The target is a bacterial XRE family transcriptional regulator: MPSKLIPAVAETVKSLRKSSGLTQEELAAAAELDRTYISGIERGVRNVSLSSIEKLSNALSMTLPDFFDELRNVLIQRDAD

The starting antibody Fv, with heavy and light chains each numbered sequentially: VH: EVQLVQSGAEVKKPGASVKVSCKASGYTENQGQVYWVRQAPGQGLEWIGEINILISKTNFNEKFKSRATLTVDTSTSTAYLELSSLRSEDTAVYYCARDLFMSYWGQGTLVTVSS VL: DIQMTQSPSSLSASVGDRVTITCKASQNIDRWLAWFQQKPGKAPKGLIRSANILQSGVPSRFSGSGSGTDFTLTISSLQPEDFATYYCQQKNEIPMTFGQGTKVEIK

The predicted pose of the binder on its target:
Amino acid sequence: MPSKLIPAVAETVKSLRKSSGLTQEELAAAAELDRTYISGIERGVRNVSLSSIEKLSNALSMTLPDFFDELRNVLIQRDAD
Amino acid sequence: EVQLVQSGAEVKKPGASVKVSCKASGYTENQGQVYWVRQAPGQGLEWIGEINILISKTNFNEKFKSRATLTVDTSTSTAYLELSSLRSEDTAVYYCARDLFMSYWGQGTLVTVSS
Amino acid sequence: DIQMTQSPSSLSASVGDRVTITCKASQNIDRWLAWFQQKPGKAPKGLIRSANILQSGVPSRFSGSGSGTDFTLTISSLQPEDFATYYCQQKNEIPMTFGQGTKVEIK
């Protein structure tokens, strides 16, 4: 069964990064992660760790509940397809 | 609680510069995006630009790009907007706002430009 | 630049009324639309982000809907503290742009 969560996280991270006006390199620098890790997340080919979600949320200037609210919206939207 | 306190009102002549400060308290160490917005008297809101505190990246409304400078001092948790070559149409209340969703706003700084 | 057009520019309403404000973008902004409330002499206050997510502490009588180019802010039962000016804002691309505002006045 293909994952629903991995592509939803990919879309969420990509959308929030763009809304922040950041490149993948800039988000990676702010989150202290590799750019290739960010790229892998956004392409839906990486199963992101919980600690990485926390680093990303901090770098995007969001609380964790705010990040998961955005992810919830993406999941709802994708289910409507 | 996150609070943003801006510097006091300014009166300037055309051609001068102004520097508005925005000090944050109660915010986490990864301080994120700072947005600058202005509002001329009786008018709506106009985005000036933004700075990412973590990596010092700026984005500007092209209208202001040649005259605006955004900086941060992370040791004091203070962001600055400097606007040069002031004109009478720059008379406005200048706001800072913080976090990705602009959830926290300063009280505003009135800048009056008059001869 | 993406132009944001609000309708109406102003309206008069009574406490308890259902109020609907619309915002139209000049091009597709997906769901990247926010709503702000501003009272005279005060800074704006965030109400809704991402078209339909209520900001923390915002009463449930506020709701947002829409995607693409057409967006709506609804106040289901207007309260005395809701008399203010409302602005939509797009965050899809720079420069971020605001609608011209909708003033909601007491009748």

However believable they look, all structures and binding effects here are computed, not measured.

What does heavy F101W do to the starting design?

The swap is predicted to be tolerated, with no gain. In CDR-H3, F101 rests against target M62, D66 and E70, whereas tryptophan only grazes M62 and E70. Light K91 gains a backbone hydrogen bond to target S19 and light N52 loses its bond to target N73, changes that may offset each other. The starting design remains the current lead.

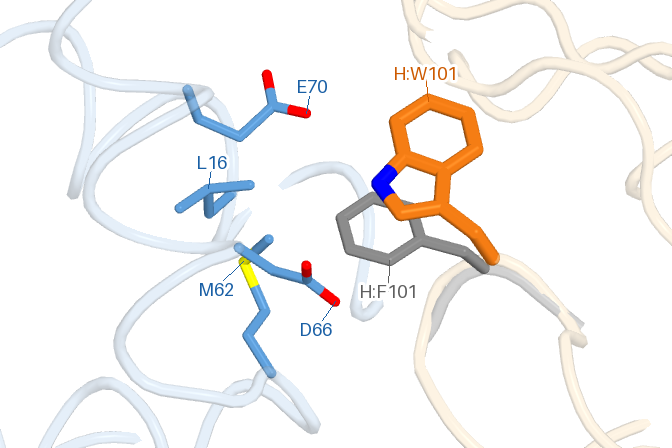
Heavy F101W beside target L16, M62, D66 and E70, with the old side chain gray, the new one orange and target residues blue. Each close-up shows one of several predicted models, with close polar atoms joined by dashes; the text goes by what most predictions agree on, which may be fewer bonds.

How does light M96L fare?

By the model, this mutant is about as likely to bind as the current lead, and it is not kept. Neither methionine nor leucine at this CDR-L3 position keeps steady contact with the target, so a neutral exchange of similar hydrophobic residues is unsurprising.

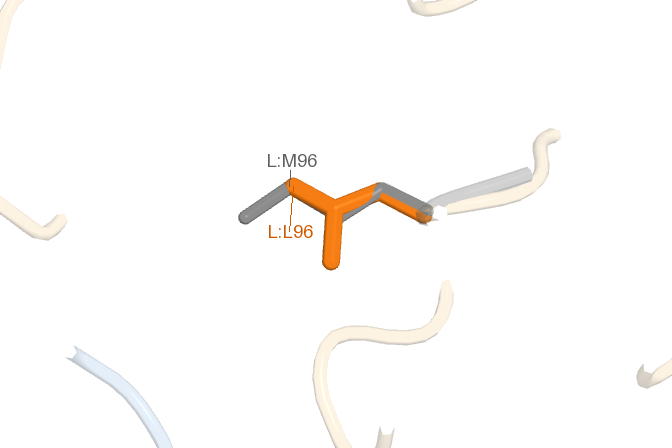
Light M96L, with no target residue near enough to draw.

What happens with light R49H, in the framework?

It underperforms in silico and is set aside. The arginine forms salt bridges with target D66, D69 and E70, and also hydrogen-bonds to the D66 backbone. Histidine makes hydrogen bonds to target S15 and E70 but no salt bridges. Heavy Q33 and I55 also lose contacts with target S61 and A30, respectively. A shorter, mostly uncharged side chain probably serves this acidic patch less well.

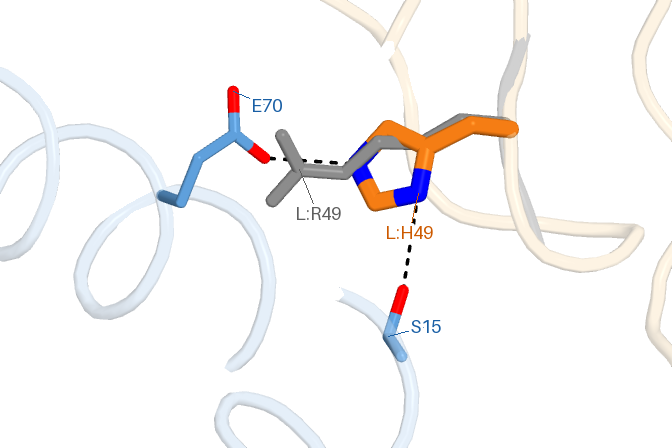
Light R49H with target S15 and E70, the old binder laid onto the new pose.

What about heavy Q31L, in CDR-H1?

This mutant is expected to be a stronger binder and becomes the current lead. Glutamine and leucine both merely brush target S61, so the contacts do not explain the gain.

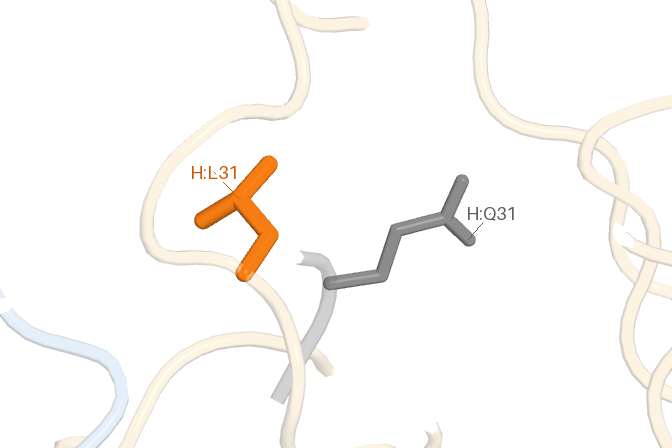
Heavy Q31L, with no target residue close enough to show.

Does heavy L100I make a difference?

Yes, it is predicted to be damaging, and leucine stays. In the current lead, this CDR-H3 leucine nestles against target S20 and S61 and shares a backbone-to-backbone hydrogen bond with S61. Isoleucine lacks that bond and lies against target L16, S19 and M62 instead. Heavy N30 lets go of target M62, and light W32 of target L16. The two isomers are similarly hydrophobic, so shape is the likely cause: isoleucine branches closer to the backbone.

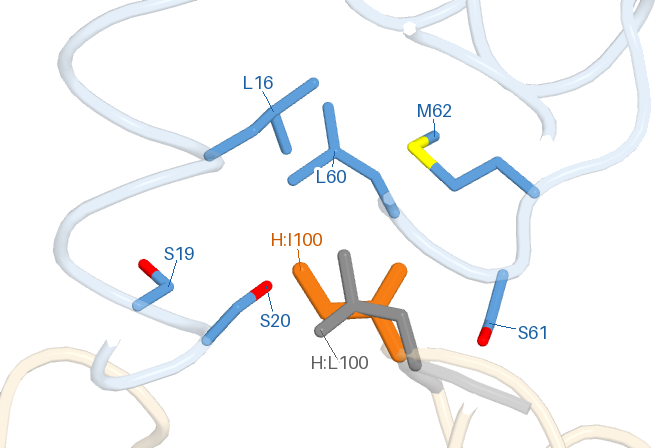
Heavy L100I among target L16, S19, S20, L60, S61 and M62.

And heavy F101N?

The mutant is less likely to bind, by the model, and is dropped. Phenylalanine leans on target M62 and E70, while asparagine only skims M62 and D66. New contacts from heavy N30 to target N58 and from heavy L100 to target M62 do not make up the difference. A small polar amide presumably offers too little nonpolar surface beside the methionine.

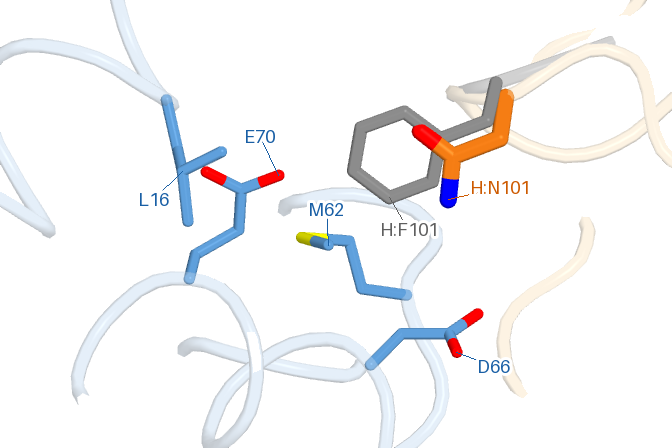
Heavy F101N near target L16, M62, D66 and E70.

What follows from heavy L100E?

It is expected to be a much weaker binder and goes no further. Where leucine fits against target S20 and S61, the glutamate mutant cannot be placed on the target with any certainty, so its contacts are unknown. One plausible reason is the cost of burying a charge near the hydrophobic target residues L16 and M62.

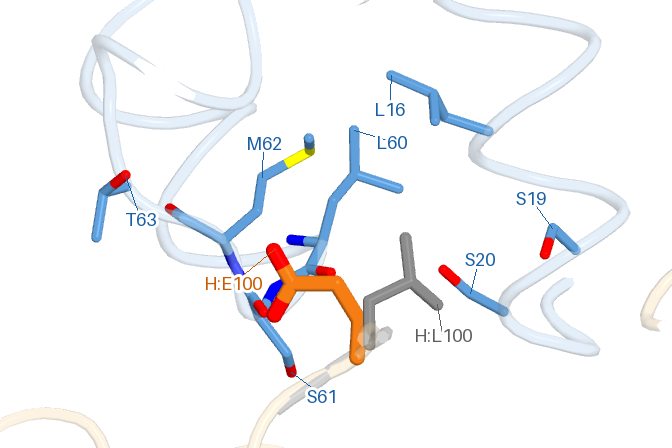
Heavy L100E laid onto the earlier design's pose, with target L16, S19, S20, L60, S61, M62 and T63.

How does light I94R compare with the current lead?

It outperforms it in silico and takes its place, carrying heavy Q31L along. The isoleucine in CDR-L3 has no lasting contact with the target, but arginine hydrogen-bonds to the backbone of target S19 and S20. These residues end a helix, where exposed carbonyl oxygens generally welcome a positively charged hydrogen-bond donor.

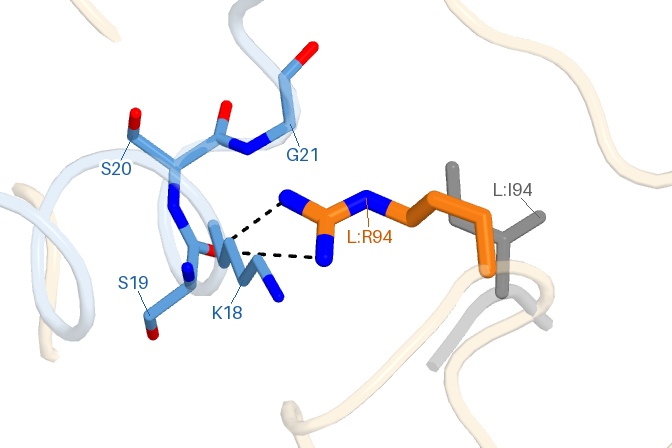
Light I94R next to target K18, S19, S20 and G21.

What if that position changes again, with light R94H?

The swap is predicted to be tolerated but no better, so arginine stays. Histidine gives up the bonds to the target S19 and S20 backbone and settles against target G21. Meanwhile, heavy N30 gains a backbone-to-backbone bond with target M62, and heavy Q33 presses against target S61. Reaching the target may matter more at light 94 than any particular bond, although these other gains could be compensating.

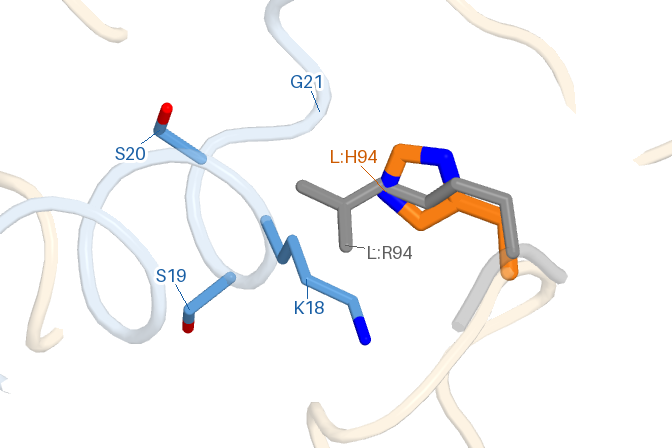
Light R94H alongside target K18, S19, S20 and G21.

Where does heavy F101V land?

It underperforms in silico and is not adopted. Valine retains only a faint touch on target M62 in place of the ring's contact with M62 and E70. Heavy L100 picks up target L16 and M62, but heavy G32 loses its backbone bond to target S61. Valine is hydrophobic yet probably too small for this spot.

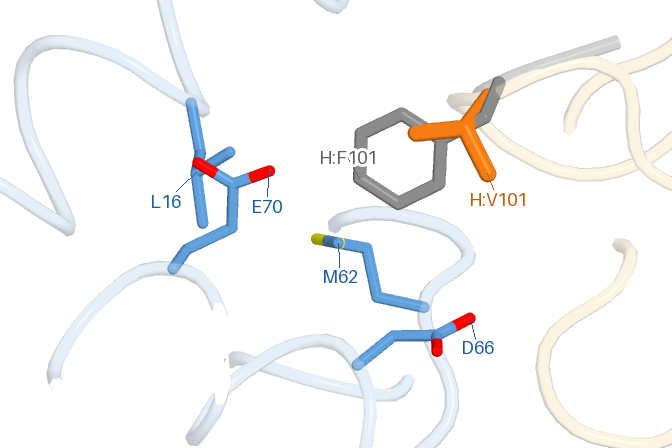
Heavy F101V with target L16, M62, D66 and E70.

What is the effect of heavy N30W?

The model makes this mutant less likely to bind, so asparagine is retained. In CDR-H1, N30 hydrogen-bonds to target N58 and sits against target M62. Tryptophan makes only glancing contact with target N58, S61 and M62, and light N52 loses its bond to target N73. The bulky ring seems to sacrifice a polar contact without finding a snug fit.

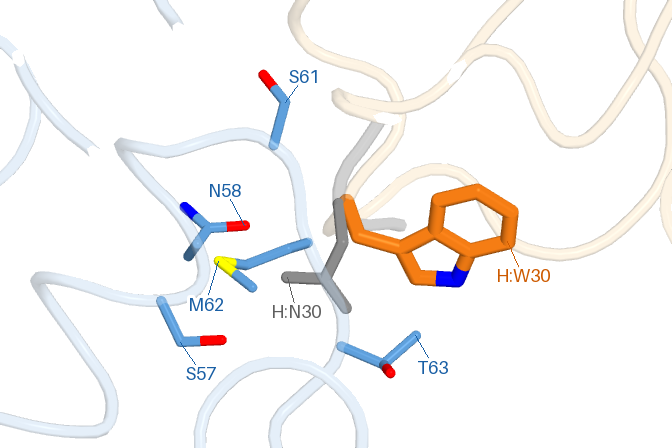
Heavy N30W near target S57, N58, S61, M62 and T63.

How about heavy Q33E, in the same loop?

It performs about level with the current lead in silico and is not carried forward. Glutamine's hydrogen bond to the target S20 backbone disappears, as fits a carboxylate that cannot donate one. Glutamate keeps the bond from its own backbone to target S61 and also rests against that residue, which may explain why little changes.

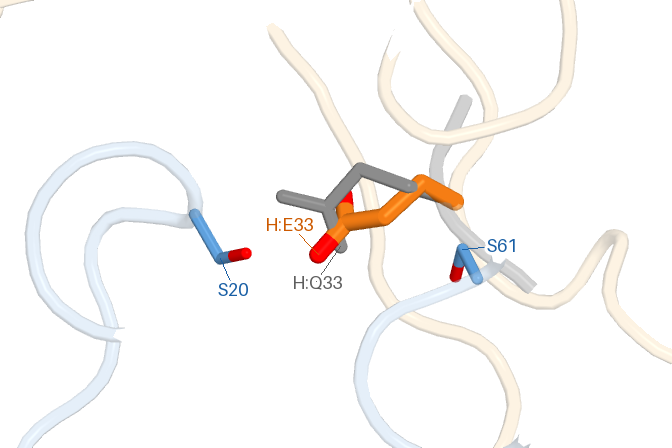
Heavy Q33E with target S20 and S61.

What comes of heavy F101I?

This swap is predicted to be tolerated, though phenylalanine stays. Isoleucine only brushes target M62 and D66, losing the ring's firmer hold on M62 and E70. Heavy L100 gains contact with target M62, and light W32 trades target S19 for E70. Light R49 loses its salt bridge to target D69, and light N52 its bond to target N73. The contacts do not clearly separate isoleucine from valine, but its extra nonpolar bulk may be just enough.

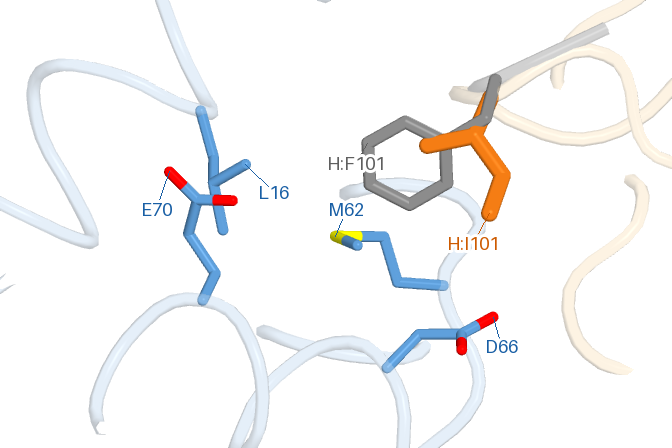
Heavy F101I beside target L16, M62, D66 and E70.

What does light S50H do in CDR-L2?

It is predicted to be advantageous, and the mutant becomes the current lead. Serine hydrogen-bonds to target E70. Histidine instead bonds to target E11, S15 and Q77, lies against E11, and also reaches Q77 through its own backbone. Its larger polar ring, able to donate and accept hydrogen bonds, appears suited to bridging these target helices.

The pose also shifts. Heavy E29 meets target T63, heavy Q33 leans on target S20, and heavy Y35 bonds to the target S19 backbone. Heavy N30 leaves target M62, while heavy G32 and Q33 lose their backbone bonds to target S61. The gain may therefore owe something to the whole rearrangement.

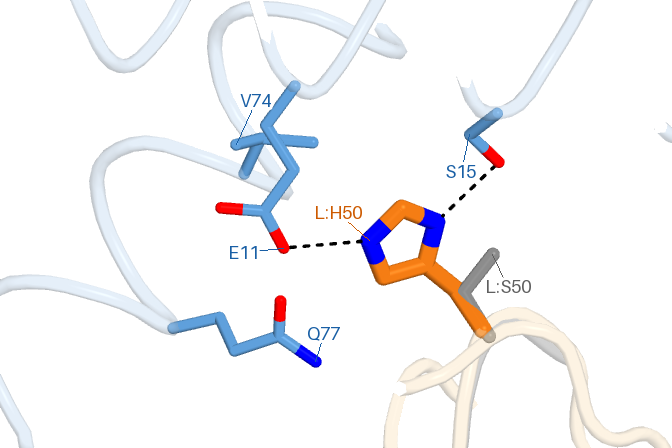
Light S50H with target E11, S15, V74 and Q77, the old binder laid onto the new pose.

What happens when light R94I restores the original residue?

The mutant is expected to be a weaker binder, so arginine remains. In the shifted pose, R94 hydrogen-bonds to the backbone of target K18 and S19. Isoleucine again finds no steady partner, and light K91 loses contact with target S19. Arginine thus beats isoleucine in both backgrounds.

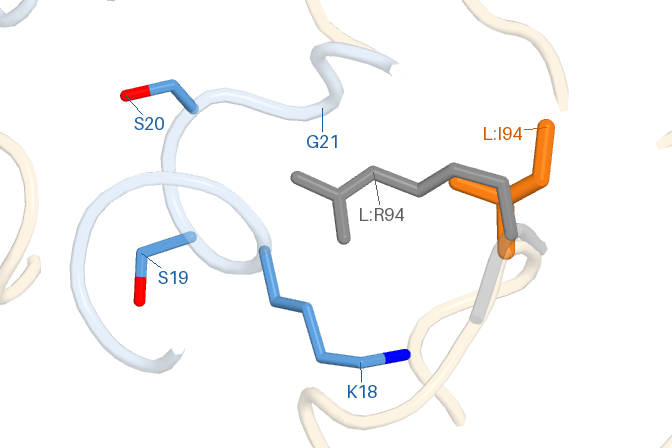
Light R94I near target K18, S19, S20 and G21.

Which design comes out best overall?

It combines heavy Q31L, light I94R and light S50H. It is expected to be a much stronger binder than the start, and its interface is modelled with confidence: VH: EVQLVQSGAEVKKPGASVKVSCKASGYTENLGQVYWVRQAPGQGLEWIGEINILISKTNFNEKFKSRATLTVDTSTSTAYLELSSLRSEDTAVYYCARDLFMSYWGQGTLVTVSS VL: DIQMTQSPSSLSASVGDRVTITCKASQNIDRWLAWFQQKPGKAPKGLIRHANILQSGVPSRFSGSGSGTDFTLTISSLQPEDFATYYCQQKNERPMTFGQGTKVEIK

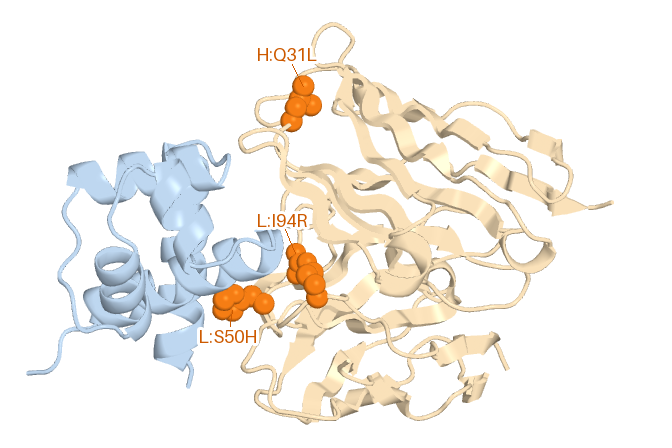
The whole final complex, with the target pale blue, the binder pale orange and side chains that differ from the start as orange spheres.

So what does this target want from a binder?

The predictions favor a hydrophobic center at heavy L100 and F101, which together cover target L16, S19, S20, M62 and E70. Leucine is preferred at heavy 100, while heavy 101 needs a sizeable nonpolar residue: phenylalanine, tryptophan or isoleucine.

Around that center, they favor arginine at light 49 facing target E70, histidine at light 50 linking target E11, S15 and Q77, and arginine or histidine at light 94 reaching the end of the helix near target S19. Leucine at heavy 31 helps for unclear reasons. Heavy K57 pairs with target E26, light R31 with target E11 and D81, and light W32 lies along target E11, K14, S15 and K18, though none of these binder positions is tested by a swap.

The swaps to avoid, by the model, are glutamate above all and also isoleucine at heavy 100, asparagine or valine at heavy 101, tryptophan at heavy 30, histidine at light 49 and isoleucine at light 94.